Engineer: The target is a VOC domain-containing protein from Actinomycetes, and the binder is a nanobody.

Target: MIGTLRAYALDCPDPVALAGFYAELVGGKIDDEDDEWVELVRDQGPTLAFQRVEGFRAPAWPTQDAPQQAHIDIGVTDIDAAQAQVLALGATLLEDWDGTKGWRVFADPAGHPFCLCAC

Starting nanobody: QVQLVESGGGLVQAGDSLTLSCAASGRTDSIYLMGWFRQHPGKEREFVASILTTSGSTYYADSVKGRFTISRDDVKNMVYLQMNSLKPEDTAVYYCAAWSRDSGRGHHGEFSYWGQGTQVTVSS

Predicted starting complex, target first:
Amino acid sequence: MIGTLRAYALDCPDPVALAGFYAELVGGKIDDEDDEWVELVRDQGPTLAFQRVEGFRAPAWPTQDAPQQAHIDIGVTDIDAAQAQVLALGATLLEDWDGTKGWRVFADPAGHPFCLCAC
Amino acid sequence: QVQLVESGGGLVQAGDSLTLSCAASGRTDSIYLMGWFRQHPGKEREFVASILTTSGSTYYADSVKGRFTISRDDVKNMVYLQMNSLKPEDTAVYYCAAWSRDSGRGHHGEFSYWGQGTQVTVSS
Repeated sequence: MIGTLRAYALDCPDPVALAGFYAELVGGKIDDEDDEWVELVRDQGPTLAFQRVEGFRAPAWPTQDAPQQAHIDIGVTDIDAAQAQVLALGATLLEDWDGTKGWRVFADPAGHPFCLCAC
Repeated sequence: QVQLVESGGGLVQAGDSLTLSCAASGRTDSIYLMGWFRQHPGKEREFVASILTTSGSTYYADSVKGRFTISRDDVKNMVYLQMNSLKPEDTAVYYCAAWSRDSGRGHHGEFSYWGQGTQVTVSS
């Protein structure tokens, strides 16, 4: 083991706003001393970080025109209730849900795909 | 570590009703989605219906909406498919399936556990 996973960073146009979205999803404490690099510090797991990028362009999903490279996967107890909550917070549902999967795909407010997974 | 056993298949006439049952055993506390698929001769399996074990929300393929009903008895670990107004096109082997996050499949995983299937034949 060479090191510890310290942070996972998402590029976005508004770091404080995106940190607020994920704080509602997974908890943690927002450190916004630097408005170009905002951290969501959690008791467990790596820090989530949000980096301002001028001219940010969201990845496409599911097309490969501007493909997703990675995504966040969030385990939830009641996926129907969780879906309603993330939509109210500004997420969008990315594909028609067909009942054949234990997960659902959304875009966060910056356009990054993420999943809610039943657990 | 989950076993699924279907029952209730058989030969019926068009317009009849039939109830399929699926008994789940083993490590059932990790199952979050259960469902029914069917396979017509020479074709791939197709989705029929599913139910979330947490909320009880149900989902149906368009071809069976209004005719089929999925339900669950979580005390008995049973899933049922009530099939009404059966048509010859419903003739297939029906499979019970379960999705479990603990299978290590994440969202790569489709349904992880499958039953052996039960034949439903609907004659004209």

Each chain is numbered sequentially. Structures and binding effects alike come from computer models, not from measurements.

The first round makes two replacements, S55→N in CDR2 and H107→P in CDR3. What do they do?

Analyst: Predicted binding is stronger, so S55→N/H107→P becomes the parent. N55 keeps the hydrogen bond that S55 made to the target's D80. H107 had bonded to the target's H71 and packed against H71, W103 and C115; P107 rests on D73 and C117 instead. Nearby, Y32 picks up the target's I79 and G102, and R101 bonds to the backbone of T77. Asparagine is still polar, which probably suits acidic D80, but the round can't say which replacement helps.

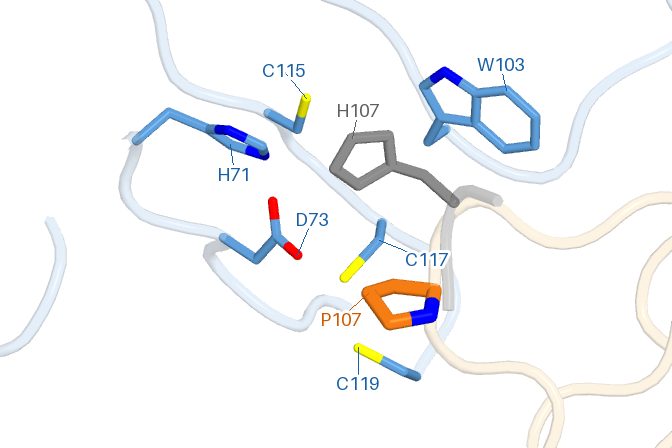
H107→P with the old side chain gray, the new one orange, and the target's H71, D73, W103, C115, C117 and C119 blue. In every panel, a dashed line is a polar contact in that particular model; the text goes by what most predictions agree on, which may be fewer bonds.

Engineer: Next, T54→S in CDR2 and H108→Y in CDR3, on that new parent.

Analyst: Predicted binding is weaker, and the parent stays. T54 only grazes the target's T77 and D78. H108 does more, bonding to H71 and D73 and packing against both, as well as W103 and C115. The variant has no reliable modelled position, so its new contacts can't be read. Tyrosine is bulkier than histidine and may not fit the same space.

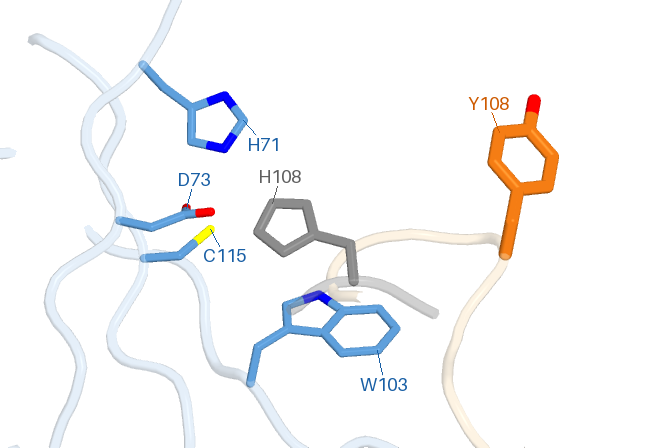
H108→Y laid onto the earlier design's pose, near the target's H71, D73, W103 and C115.

Engineer: Now four at once: L33→I in CDR1, T54→V and Y59→K in CDR2, and P107→H in CDR3, which brings back the starting histidine.

Analyst: Computed binding goes up by a large margin, and all four are carried forward. I33 packs on the target's K101 where L33 had T100. V54 settles on D78. K59 gives up W97 but keeps G99 and adds D98, while H107 packs on W103, C115 and C117. N55 now bonds to D78 as well as D80, Y32 bonds to the backbone of I79, and S57 bonds to D80. H108 loses its contacts with D73 and most of its hold on W103. One plausible contribution is charge, with a positive lysine beside acidic D98, but the gain belongs to the group.

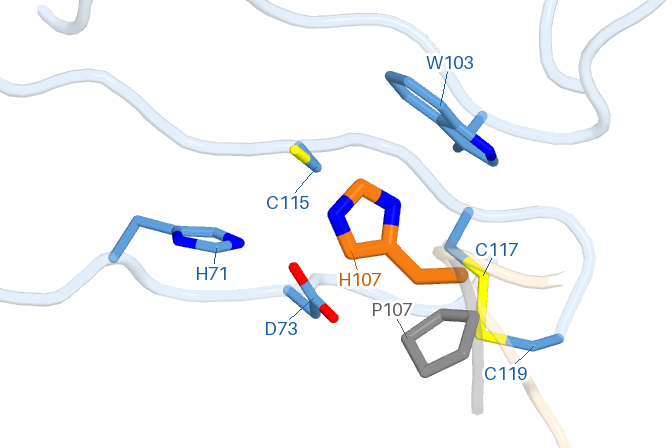
P107→H beside the target's H71, D73, W103, C115, C117 and C119.

Engineer: From this parent, S57→H in CDR2 and W99→D in CDR3?

Analyst: The predicted effect is strongly negative; the parent stays. H57 keeps the bond to the target's D80 and adds packing on D80 and W97. W99, however, had packed on G102, W103 and A118, and D99 holds nothing steadily. Y32 also loses I79, and I33 loses K101. A small, charged aspartate probably can't replace a broad aromatic ring, though the two replacements weren't separated.

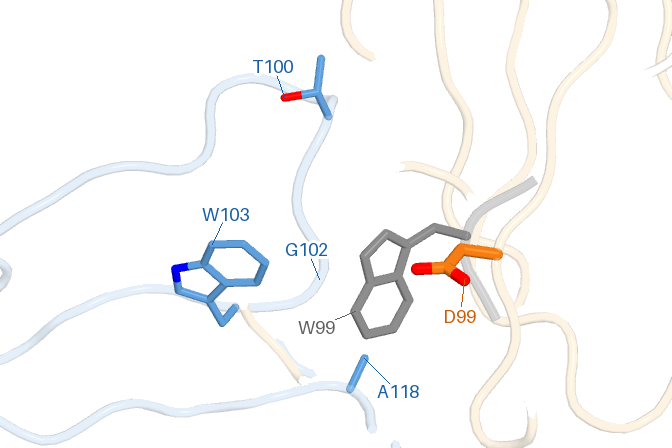
W99→D near the target's T100, G102, W103 and A118.

Engineer: What about L52→I and N55→V in CDR2, with G106→M and F111→R in CDR3?

Analyst: This is predicted to diminish binding greatly, so it is dropped. In the parent, L52 packs on the target's W97, N55 bonds to D78 and D80, F111 packs on T100, and G106 lies lightly against C117 and C119. The model can't place the variant with confidence. One likely cost is at 55, since valine's side chain can't form hydrogen bonds with the two aspartates.

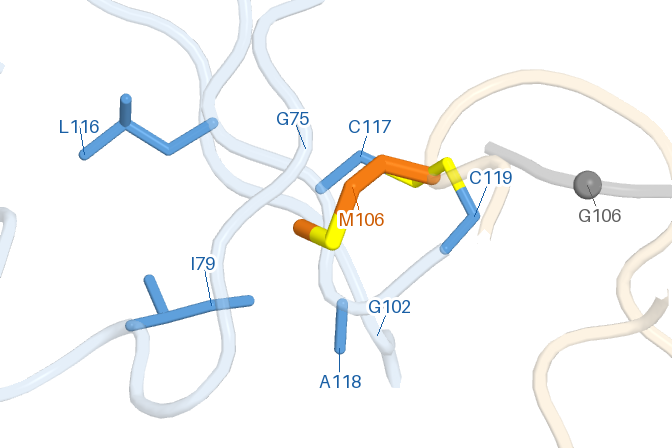
G106→M laid onto the earlier design's pose, near the target's G75, I79, G102, L116, C117, A118 and C119.

Engineer: Then Y32→L, N55→S, K59→Y and H108→L, spanning all three loops.

Analyst: Computed binding drops sharply, and the parent holds. The binder shifts on the target. L32 loses the bond to I79's backbone and packs only on A118 and C119. S55 keeps D80 but loses D78. Y59 swaps D98 for W97 and gains bonds to D80 and R104, while L108 loses H108's faint touch on W103. R101 also lets go of T77. Leucine has no hydroxyl to replace tyrosine's bond, which may be part of the loss.

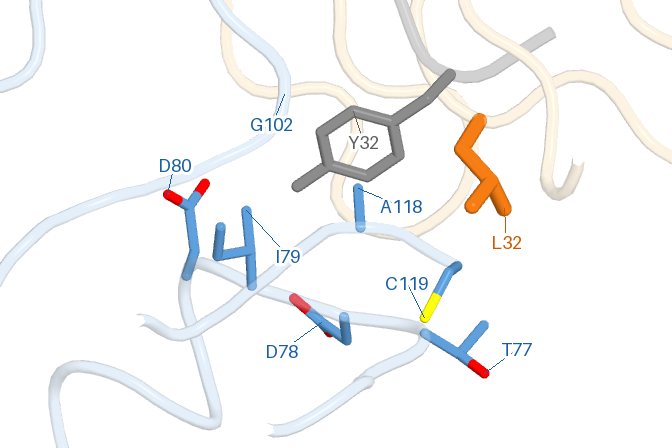
Y32→L near the target's T77, D78, I79, D80, G102, A118 and C119.

Engineer: I33→Q in CDR1 and R101→W in CDR3?

Analyst: Predicted binding is far weaker; neither is kept. R101 bonds to the backbones of the target's T77 and A118 and packs on both, while I33 packs on K101. No trustworthy position emerges for the variant. Tryptophan lacks arginine's charge and its capacity for several hydrogen bonds, a reasonable explanation for some of the loss.

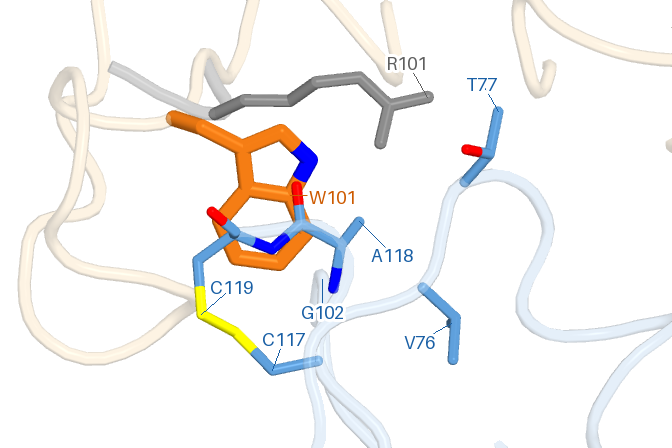
R101→W laid onto the earlier design's pose, near the target's V76, T77, G102, C117, A118 and C119.

Engineer: Two tyrosines in CDR3 next, H107→Y and F111→Y.

Analyst: The predicted effect is negative, though less severe than in the last few rounds, and the parent remains. Y111 looks fine locally: it keeps the target's T100 and gains a bond to G99's backbone. R105 even forms a salt bridge with D73. But Y107 has no steady contact where H107 packed on W103, C115 and C117. Tyrosine's extra size may be the problem there; the gains elsewhere don't explain the drop.

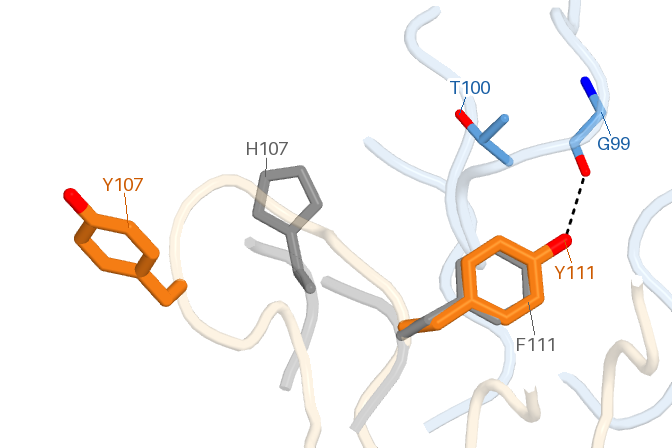
H107→Y/F111→Y, with the old binder laid onto the new pose, near the target's G99 and T100.

Engineer: Back to positions 33 and 101, this time with I33→Y and R101→Y.

Analyst: Predicted binding is much weaker again, and the parent stands. At stake are I33's packing on the target's K101 and R101's hold on T77 and A118. The variant's contacts can't be read reliably. Like tryptophan, tyrosine lacks arginine's charge, which fits the loss without proving that position 101 causes it.

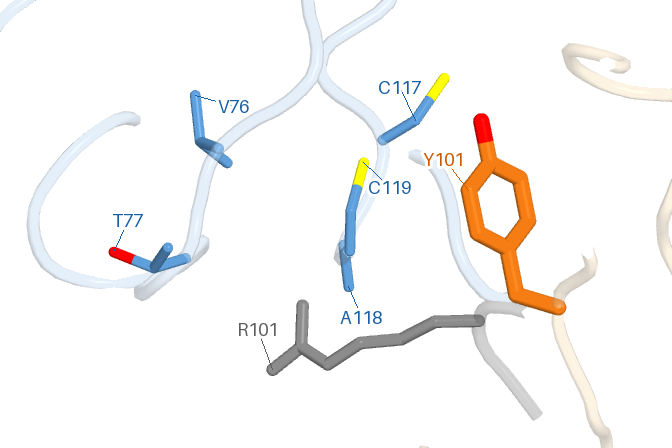
R101→Y near the target's V76, T77, C117, A118 and C119.

Engineer: S30→D, I33→L, V54→T and K59→Y?

Analyst: Computed binding goes down steeply, so none is adopted. Three of these restore starting residues, undoing I33 on the target's K101, V54 on D78 and K59 on D98 and G99. S30 touches nothing steadily. The new positions are uncertain, but the drop agrees with those three helping as a set. The added D30 keeps that from being a clean test.

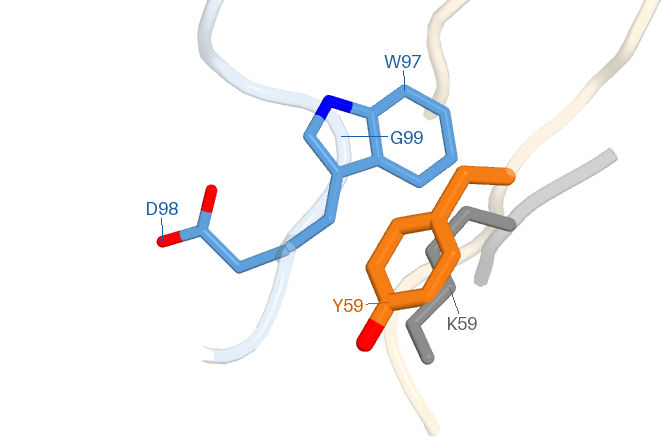
K59→Y near the target's W97, D98 and G99.

Engineer: Y32→A in CDR1, with G106→V, H107→R and F111→Y in CDR3.

Analyst: This is predicted to diminish binding greatly; the parent is unchanged. A32 merely grazes the target's A118, with Y32's bond to I79 gone. V106 and R107 make no steady contacts. Y111 again keeps T100 and reaches G99's backbone, and K59 gains W97, but S50 loses its bond to G99's backbone and R101 loses its bond to A118's. Alanine is probably too small to fill tyrosine's place.

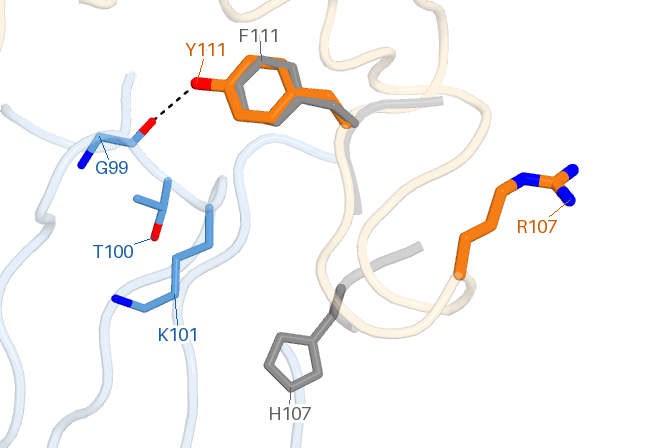
H107→R/F111→Y, with the old binder laid onto the new pose, near the target's G99, T100 and K101.

Engineer: And Y32→H with I33→Q, both in CDR1?

Analyst: The predicted effect is strongly negative, and both are rejected. Y32 bonds to I79's backbone and packs on the target's I79, G102 and A118; I33 packs on K101. The variant can't be placed dependably. Glutamine's polar end is probably a poorer packing surface than isoleucine, but histidine at 32 could be equally at fault.

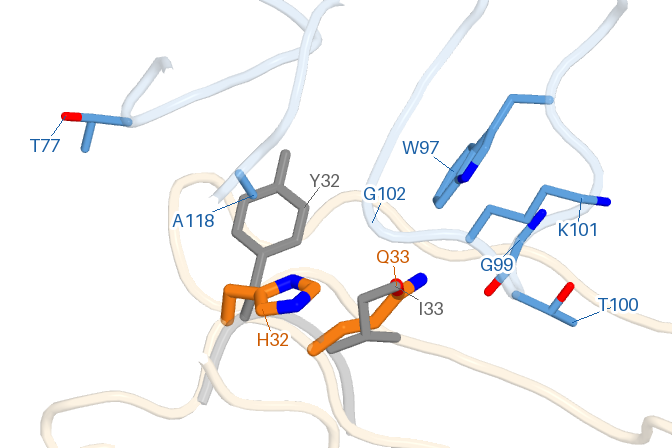
Y32→H/I33→Q laid onto the earlier design's pose, near the target's T77, W97, G99, T100, K101, G102 and A118.

Engineer: Two arginines, then: S50→R in CDR2 and H108→R in CDR3.

Analyst: Predicted binding is far weaker, leaving the parent in place. S50 bonds to the backbone of the target's G99, while H108 only brushes W103. The model offers no dependable arrangement for either arginine. A long, charged side chain may be too large for the place of a small serine.

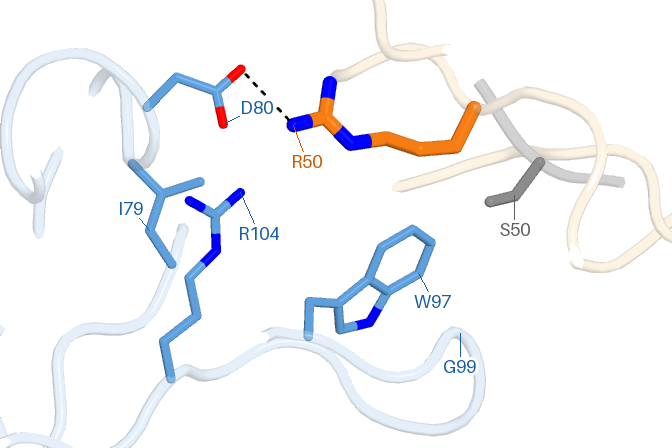
S50→R near the target's I79, D80, W97, G99 and R104.

Engineer: L52→F in CDR2 and R101→S in CDR3?

Analyst: Computed binding falls a long way, and the parent is kept. L52's packing on the target's W97 and R101's contacts with T77 and A118 are both put at risk, though the new contacts are unclear. Serine is short and uncharged, so it probably can't reach as arginine does.

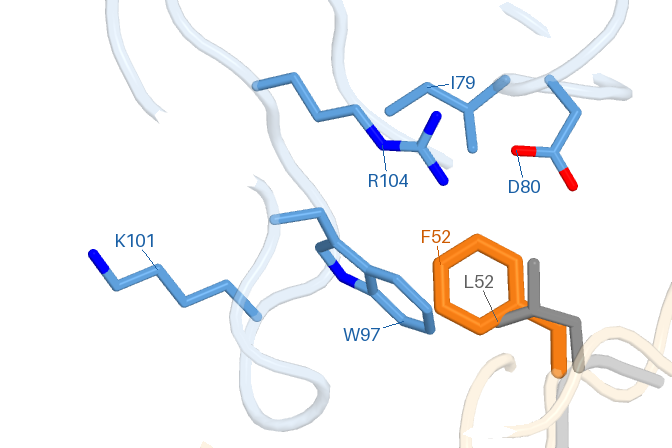
L52→F near the target's I79, D80, W97, K101 and R104.

Engineer: A pair of greasy side chains: L52→M and H107→I.

Analyst: Predicted binding is again much weaker; the parent survives. M52 still packs on the target's W97. I107 keeps C117 but loses W103 and C115, and R101 drops T77. Isoleucine has no aromatic ring to set against W103, a possible reason, though methionine isn't cleared.

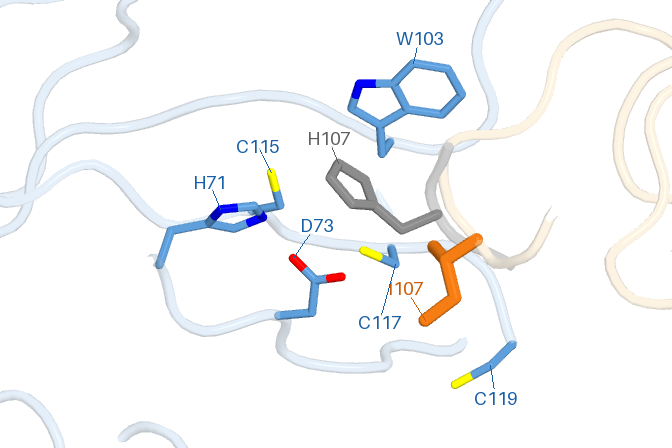
H107→I near the target's H71, D73, W103, C115, C117 and C119.

Engineer: Y32→F is a subtle one. It comes with G106→N.

Analyst: Even so, the predicted effect is strongly negative, and the parent stays. F32 keeps the ring but loses the bond to I79's backbone, packing on the target's A118 and C119 instead. N106 makes no steady contact, and R101 loses T77 and its bond to A118's backbone. The missing hydroxyl is a likely factor, with G106→N a second suspect.

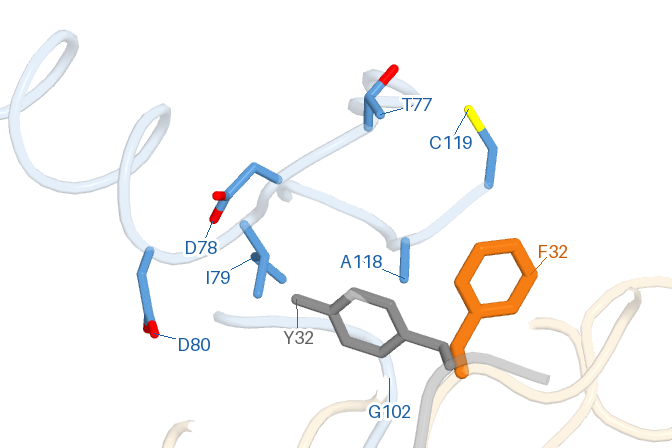
Y32→F near the target's T77, D78, I79, D80, G102, A118 and C119.

Engineer: I33→L, W99→R, H107→Y and F111→Y?

Analyst: This is predicted to diminish binding severely, so the parent stays. The two tyrosines cost less as a pair earlier, which suggests that I33→L/W99→R adds harm. W99 packs on the target's G102, W103 and A118, and arginine has no aromatic ring to replace it. The variant's own contacts remain unresolved.

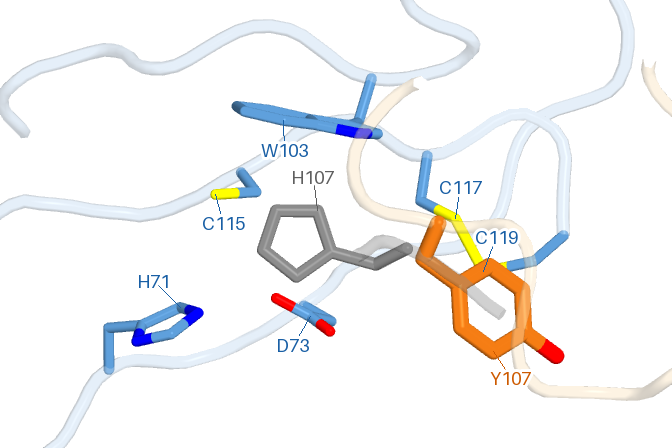
H107→Y laid onto the earlier design's pose, near the target's H71, D73, W103, C115, C117 and C119.

Engineer: I33→Y and L52→Q?

Analyst: Computed binding goes down heavily, and the parent stays. I33 packs on the target's K101 and L52 on W97, but the variant's placement is too uncertain to show what replaces those contacts. Polar glutamine is probably a poorer partner for W97's large ring than leucine.

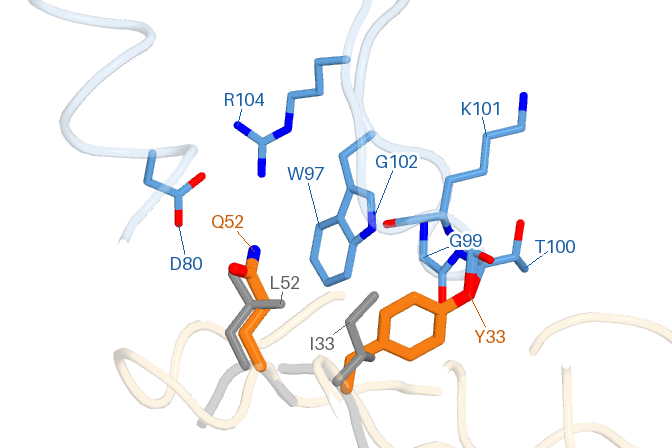
I33→Y/L52→Q near the target's D80, W97, G99, T100, K101, G102 and R104.

Engineer: Which design finishes best?

Analyst: The one from the four-replacement round, with L33→I/T54→V/S55→N/Y59→K relative to the start and H107 back in place. It is predicted to bind far more strongly than the starting nanobody, through an interface modelled with moderate confidence.

Final nanobody: QVQLVESGGGLVQAGDSLTLSCAASGRTDSIYIMGWFRQHPGKEREFVASILTVNGSTKYADSVKGRFTISRDDVKNMVYLQMNSLKPEDTAVYYCAAWSRDSGRGHHGEFSYWGQGTQVTVSS

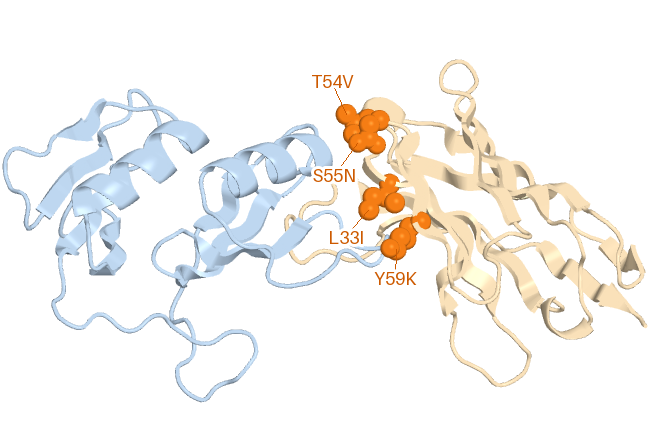
The whole final complex, target pale blue and binder pale orange, with side chains that differ from the start as orange spheres.

Engineer: So what does this target want from a binder?

Analyst: Every round combined replacements, so these are leanings in the predictions, not proven single effects.

They favor a tyrosine at 32, with both ring and hydroxyl, for the target's I79, G102 and A118; leucine, alanine, histidine and phenylalanine all appear in much weaker designs. Tryptophan at 99 suits G102, W103 and A118, and charged substitutes fare badly. Arginine at 101 holds T77 and A118, where tryptophan, tyrosine and serine all coincide with large losses.

Against the acidic patch of D78, D80 and D98, the best design uses polar N55 and S57 with positive K59, plus a compact V54 on D78. Isoleucine at 33 and leucine at 52 supply greasy packing on K101 and W97. Even close relatives there accompany losses, though never alone.

Histidine at 107 appears in the best design, but proline was part of an earlier gain, so that preference is less certain. Phenylalanine at 111 is favored over arginine; tyrosine keeps its contacts, so its case is open. Small residues at 50 and 106 look safest. Above all, avoid trading several of these contacts at once for bulk or misplaced charge.